Interviewer: The target is a YraN family protein from Actinomycetaceae, with this sequence: MSVNITTDTTQKIGRNGEAAAARFLEQRGYAIVAANWRNGRDGEIDLIATIDDLIVFVEVKTRRRIGAHGALEAVSPLKLARMQRVALAWLAHAGELSARYRFDVIGVHVAPGLEPAFAWLQDVAQ

The starting design is a 74-residue minibinder: MTILEMLLARLREIKAEIERLKAIIEDLDEQIEANLGGDPEKLARLYQEKSDAVVALFALYEAYHEISKMARRQ

Modelled complex:
């Protein structure tokens, strides 16, 4: 069975980036507890991970041309507010409303034949 | 010099380094574009050079973020 790499698109690059970020976190002792978790019209959280007593809500950013944009620019206040609403819904759903939690951004760079590169901006809501 | 002033000076230095690396990556992207469909060995070297530059850039983004948090705490 072969993988069809000729259909590589922005959407497929994004999925590869999310999977890479999940593995990156797992290698660092995090457990991935959800991916692409949605709360109705508020949107979704790309990854939800845990380590010890901490829950981490992760935005994953994958860009083909990193140098052309500030690919790891701060999450806008509007985007952060939306993320916070979705995060609260997940915490309620999971029975974790009193848990410690944090918002992170992970930038991912992928290139043919090379291991992914990562930037990890921790606690971006501060 | 205060701790805050030292942190702000470091942020300015990191920002300048970020801009220099972005320019290098932009040039590498142009070289990659010019060599699409060309010598696969040259393309592989260009992708490796770009990846190395992106790794350095990503380290600077992380440092900028952490130092920014420290500066806000002052």

Where on the target does it sit?

Designer: On a group of strands and their neighbouring loops, beside a helical stretch. Of the binder's two helices, the second makes most of the contacts. Every structure and every effect on binding here is a computed prediction, not a measurement.

Interviewer: Each replacement is in the binder, and each variant is compared with the current lead, initially the starting design. Would Phe58Ile strengthen the grip?

Designer: No, it greatly weakens the predicted grip. Phe58, on the second helix, lies against target Ile66 and the strand segments Gly107 to His109 and Ala117 to Ala119. With isoleucine the binder relocates, and this position meets target Ala81, Arg82 and Arg85. A smaller, branched side chain probably cannot cover the surface the ring does.

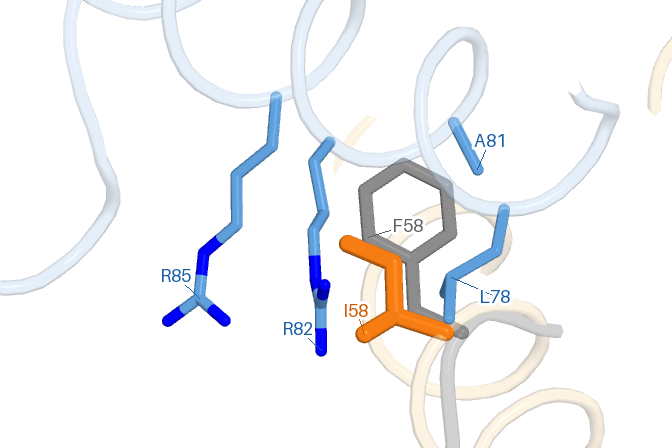
Phe58Ile, with the old side chain gray, the new one orange, and target Leu78, Ala81, Arg82 and Arg85 blue. Throughout, dashed lines are the polar contacts of just the one model drawn; a bond that most other predictions lack is treated as absent in the text.

Interviewer: Any binding benefit from Gln48Asp, Val54Asn and Leu57Gln together?

Designer: None. They're a predicted liability. The binder sits differently, and position 54 trades packing on target His109 for contact with Ala119 and a hydrogen bond to the Phe118 backbone. Position 48 loses its light touch on target Leu114, while 57 grazes Ala117 instead of Ile66. No single replacement can be blamed.

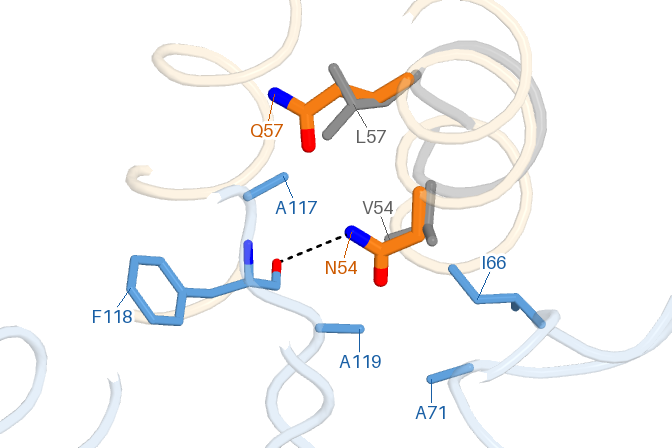
Val54Asn and Leu57Gln, with target Ile66, Ala117, Phe118 and Ala119.

Interviewer: Say whether Ser51Ile raises binding.

Designer: It doesn't; predicted binding falls steeply. Ser51 only brushes target Leu114, yet with isoleucine the binder cannot be placed reliably. Branching close to the backbone may fit poorly here.

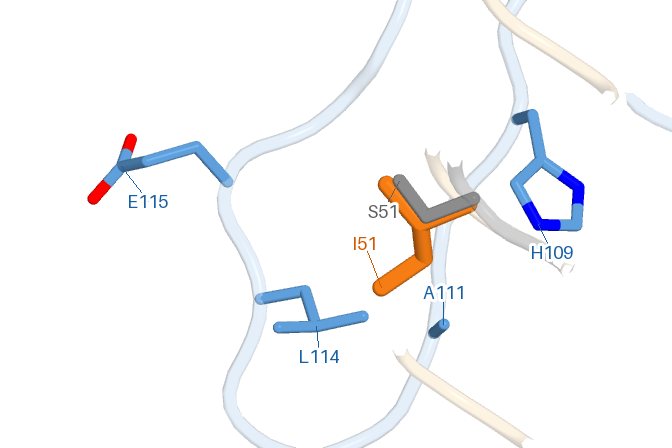
Ser51Ile, with target His109, Ala111, Leu114 and Glu115.

Interviewer: Is Gln48Phe likely to make the binder stickier?

Designer: No, it's predicted to be far less sticky. Glutamine skims target Leu114, whereas phenylalanine finds no lasting partner and the binder docks differently. Losing so faint a contact hardly explains the drop.

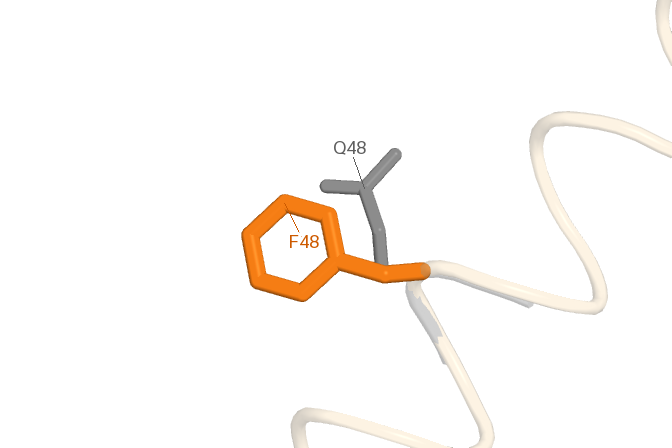
Gln48Phe, with no target residue near enough to draw.

Interviewer: How would binding shift if the binder took on Phe58Gln?

Designer: It's expected to weaken sharply. The ring's broad contact with the target strands gives way to no dependable arrangement. A flexible, polar amide is presumably a poor substitute for a flat, nonpolar face.

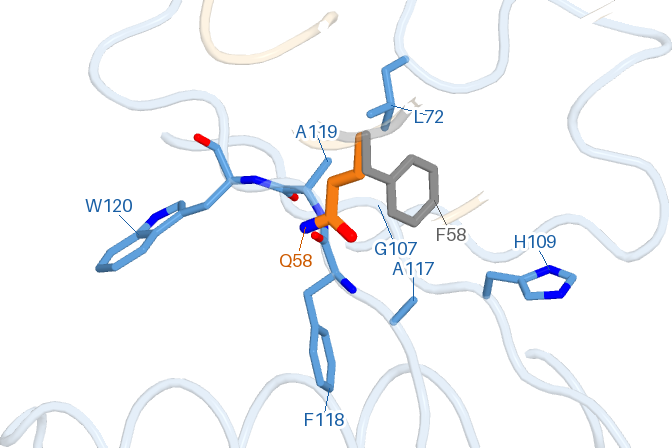
Phe58Gln, with target Gly107, His109 and Ala117 to Trp120.

Interviewer: Does Leu57Met reduce affinity?

Designer: No, predicted affinity increases, and this variant becomes the current lead. Both side chains only graze target Ile66, but elsewhere binder Arg72 gains a hydrogen bond to the backbone of target Gln126. Unbranched methionine may let the helix settle more comfortably, though its own contacts don't explain the gain.

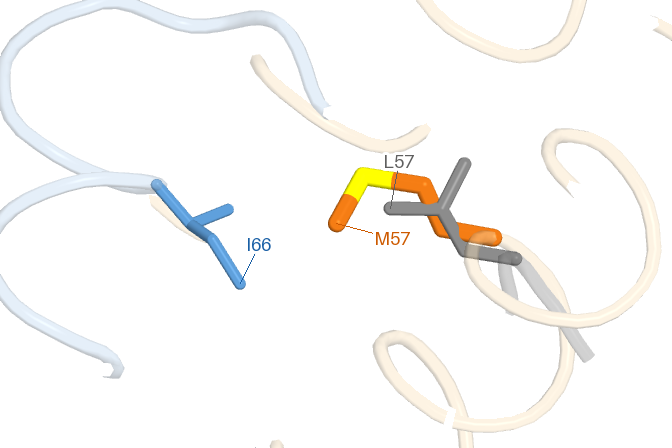
Leu57Met, with target Ile66.

Interviewer: Would Glu62His strengthen the hold on the target?

Designer: No, the modelled hold is much weaker. Glu62 rests on target Ala119 and hydrogen-bonds to the Trp120 backbone, and with histidine no convincing complex emerges. A carboxylate readily accepts a hydrogen bond from a strand backbone, and the ring may lack the reach or geometry to copy it.

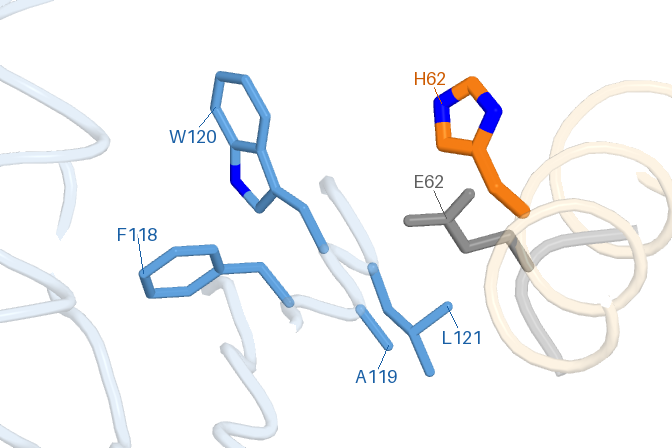
Glu62His, with target Phe118 to Leu121.

Interviewer: Any benefit from Phe58Arg?

Designer: None. It's a severe predicted liability. In the current lead, Phe58 reaches target Leu72 as well as Ile66 and the strands. Arginine leaves the binder's placement uncertain, probably because burying a charge against that largely nonpolar patch is costly.

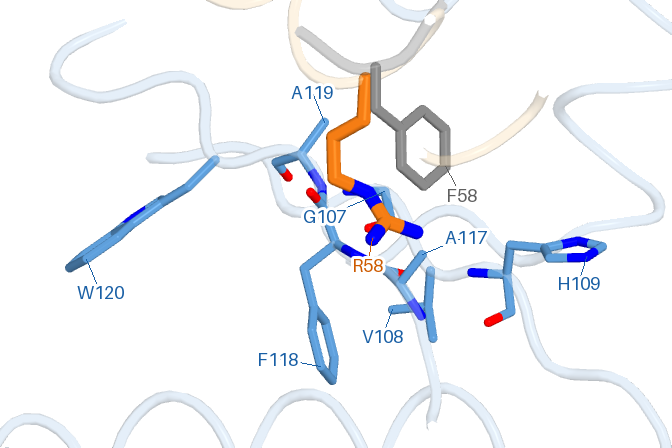
Phe58Arg, with target Gly107 to His109 and Ala117 to Trp120.

Interviewer: Say whether Phe58Tyr raises binding.

Designer: It doesn't; it greatly lowers computed binding. Tyrosine keeps the ring and adds only a hydroxyl, yet the fit against the target strands is no longer reliably predicted. I infer that the patch has neither room nor a partner for that polar tip.

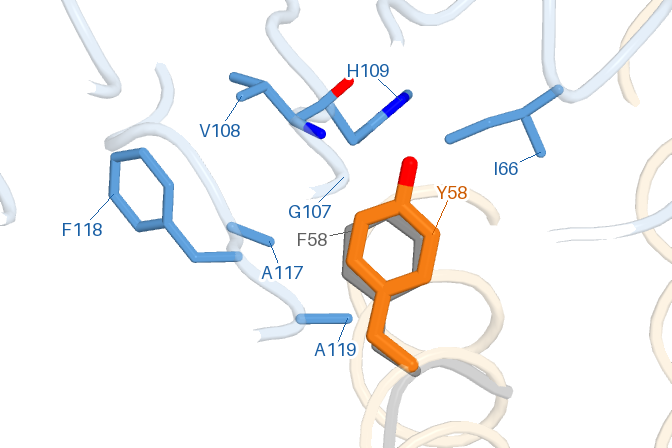
Phe58Tyr, with target Ile66, Gly107 to His109 and Ala117 to Ala119.

Interviewer: Is Ile67Thr likely to make it stickier?

Designer: No, much less sticky, by prediction. Binder Ile67 has no persistent target contact, so the interface doesn't explain why the variant lacks a clear docking position. Threonine is more polar and less suited to helices, so it might unsettle the binder's own fold.

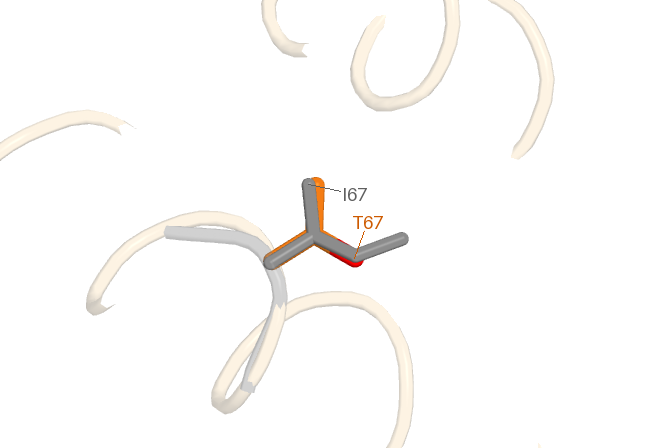
Ile67Thr, with no target residue within drawing range.

Interviewer: How would binding shift with Tyr47Asn, Gln48Tyr and Lys69Arg?

Designer: It's predicted to weaken. Tyr47 had packed against target Pro112, Gln48 had brushed Leu114, and Lys69 had hydrogen-bonded to the Gln122 backbone. The binder now lies differently, and none of the new residues keeps a steady contact. Losing holds at both ends of the interface may matter, but the effects can't be separated.

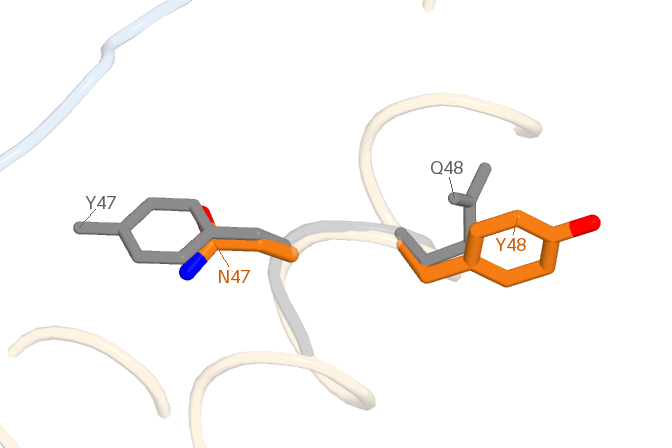
Tyr47Asn and Gln48Tyr, with no target residue close enough to show.

Interviewer: Does Met57Tyr reduce affinity?

Designer: Yes, modelled affinity drops a long way. Tyrosine presses on target Ile66 more fully than methionine does, but the binder shifts and its Lys50 comes off target His109. The bulky ring seems to gain a local contact at the expense of the overall fit.

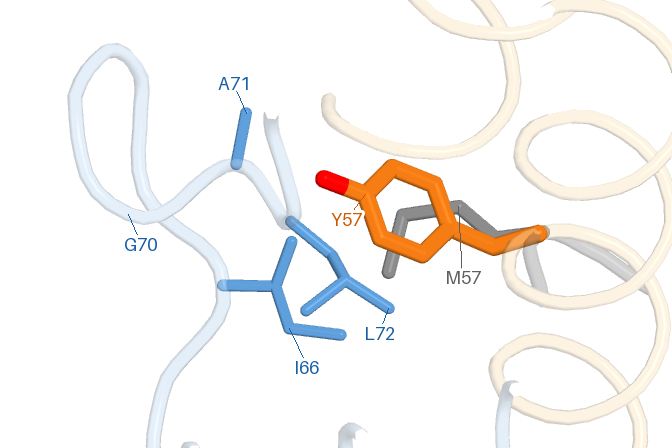
Met57Tyr, with target Ile66, Gly70, Ala71 and Leu72.

Interviewer: Would Tyr47Ser, Phe58Asp and Glu62Trp together strengthen the grip?

Designer: No, the predicted grip is far weaker. The original residues engage target Pro112, the nonpolar strand patch and the Trp120 backbone, respectively, and the variant has no trustworthy placement. Given the other replacements of Phe58, aspartate alone might be enough to do this, but it isn't isolated here.

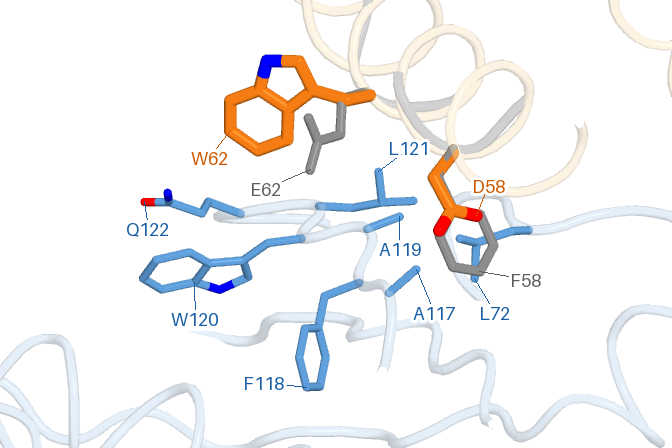
Phe58Asp and Glu62Trp, with target Leu72 and Ala117 to Gln122.

Interviewer: Any binding benefit from Lys22Glu?

Designer: Yes, a predicted benefit, so it joins Met57 in the current lead. Lys22, on the first helix, hydrogen-bonds to the backbone of target Gly70, while glutamate merely skims Gly67. Those contacts don't account for the gain. A negative charge may be better suited to the target's nearby Arg63, Arg64 and Arg65.

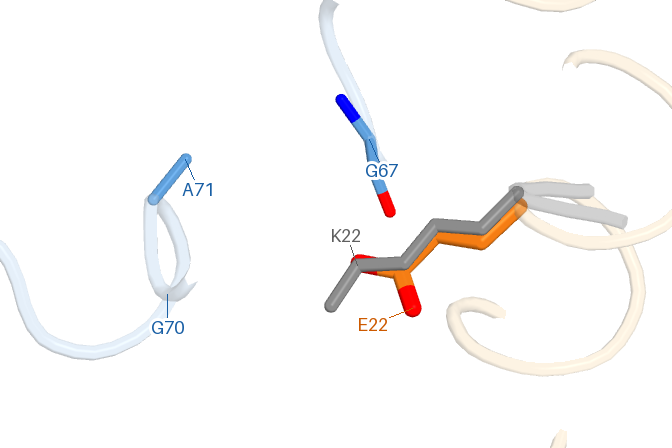
Lys22Glu, with target Gly67, Gly70 and Ala71.

Interviewer: Say whether Phe58Ile raises binding in this new background.

Designer: It doesn't; computed binding again falls heavily. Phenylalanine still spans target Ile66 and both strand segments, and this time isoleucine yields no credible docking at all. The gains elsewhere apparently don't make the ring dispensable.

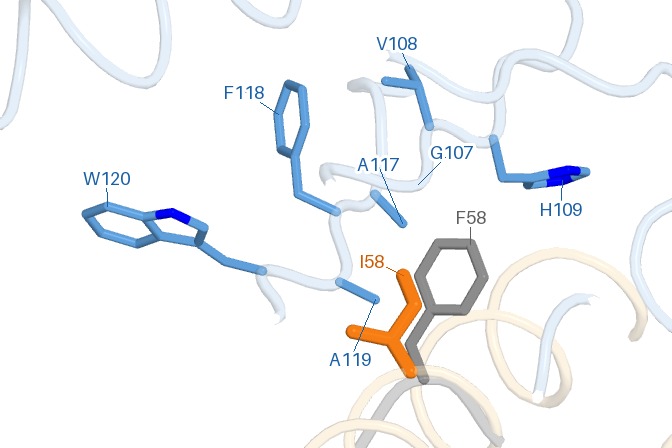
Phe58Ile, with target Gly107 to His109 and Ala117 to Trp120.

Interviewer: Is Ile25Thr likely to make the binder stickier?

Designer: No, predicted binding is about unchanged, and the current lead keeps isoleucine. This first-helix residue just reaches target Ile66, and threonine makes no steady contact. That light touch seems to contribute little.

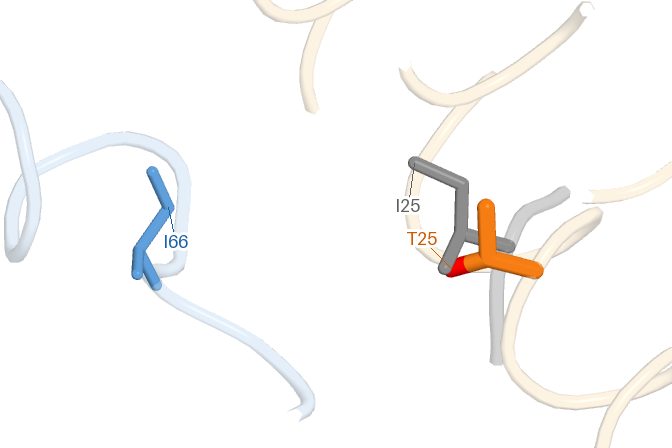
Ile25Thr, with target Ile66.

Interviewer: How would binding shift with Glu62Ala?

Designer: It's expected to weaken greatly. Alanine loses the packing on target Ala119 and the hydrogen bond to the Trp120 backbone, leaving faint contacts with Trp120 and Leu121. Alanine suits helices well, so this result, alongside the histidine one, points to glutamate's specific interactions.

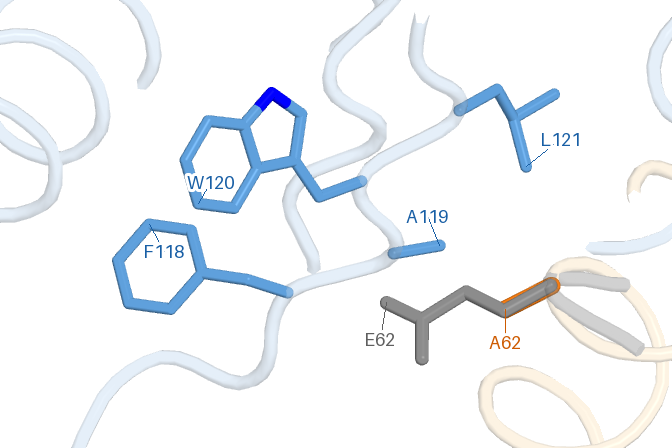
Glu62Ala, with target Phe118 to Leu121.

Interviewer: Does Tyr61Ala reduce affinity?

Designer: No, modelled affinity seems steady, and the replacement isn't carried forward. Tyrosine lies against target Ala71 and Leu72, whereas alanine only brushes Ala71 and Leu121. Meanwhile binder Glu22 gains a hydrogen bond to the target's Ala68 backbone, and binder Arg73 gains one to target Gln126. Either the ring adds little or those bonds compensate.

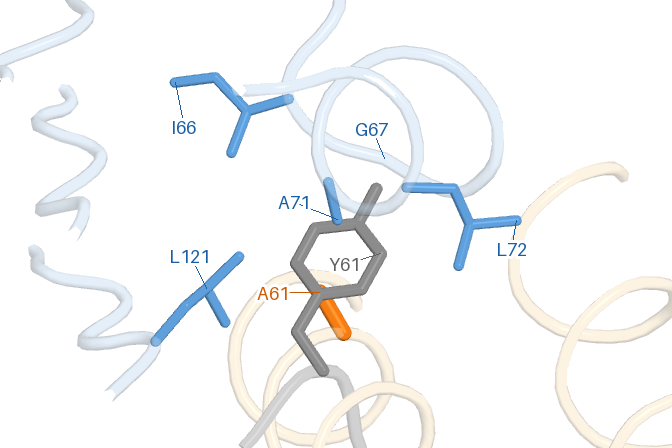
Tyr61Ala, with target Ile66, Ala71, Leu72 and Leu121.

Interviewer: Would Gln48Arg, Ser51Tyr and Tyr61Val strengthen the grip?

Designer: Yes, they strengthen predicted binding, and all three enter the current lead. Where serine grazed target His109 and Leu114, Tyr51 packs against Leu114 and Ala117 and hydrogen-bonds to the Glu115 backbone. Position 61 moves from target Ala71 and Leu72 to the nonpolar Ile66 and Leu121. Arg48, like glutamine, only skims target Leu114.

The binder also shifts, bringing its first helix into play: Ile18 meets target Ala68, Ile25 meets target Arg63, and Asp29 forms a salt bridge with target Arg64. Tyrosine's ring and hydroxyl look well suited to the loop, but the credit belongs to the combination.

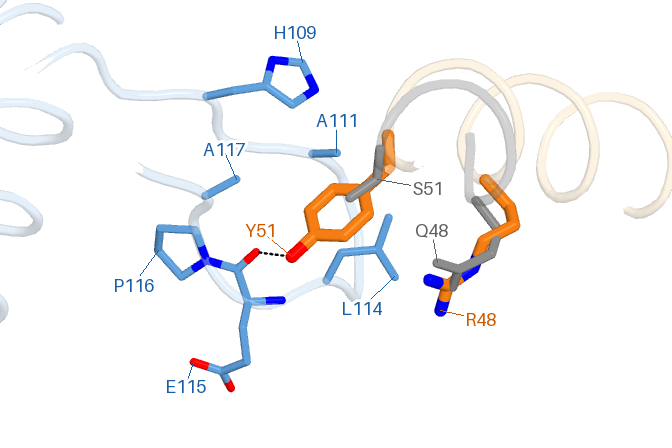
Ser51Tyr and Gln48Arg, with target His109, Leu114, Glu115 and Ala117.

Interviewer: Which design comes out best overall?

Designer: The one carrying Lys22Glu, Gln48Arg, Ser51Tyr, Leu57Met and Tyr61Val. Its interface is confidently modelled, and it's predicted to bind far better than the starting design. Its sequence is: MTILEMLLARLREIKAEIERLEAIIEDLDEQIEANLGGDPEKLARLYREKYDAVVAMFALVEAYHEISKMARRQ

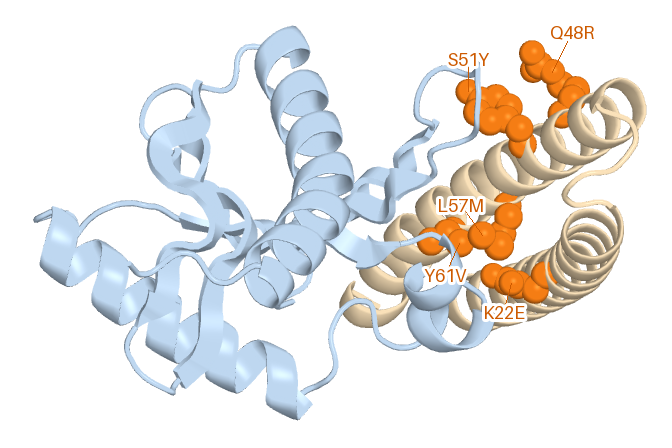
The whole final complex, with the target pale blue, the binder pale orange and the side chains that differ from the start as orange spheres.

Interviewer: What does this target want from a binder?

Designer: The predictions favor a helix laid across the target's strands, anchored by phenylalanine at 58 on the nonpolar patch and glutamate at 62 bonding to the target's Trp120 backbone. Around them, binder Tyr47 rests on target Pro112, Val54 rests on target His109, and His65 and Lys69 bond to the target's Gln122 backbone, though their individual contributions are unknown.

They also favor flexible methionine at 57 and an acidic face on the first helix. In the final complex, binder Glu22 pairs with target Arg63, and Asp29 with both Arg63 and Arg64. Tyrosine at 51 and a compact nonpolar residue at 61 do well as a set with Arg48.

They argue against smaller, polar or charged residues at 58, even tyrosine, and against histidine or alanine at 62. Also disfavored are tyrosine at 57, isoleucine at 51, phenylalanine at 48, and threonine at 67, even though that position makes no steady contact with the target.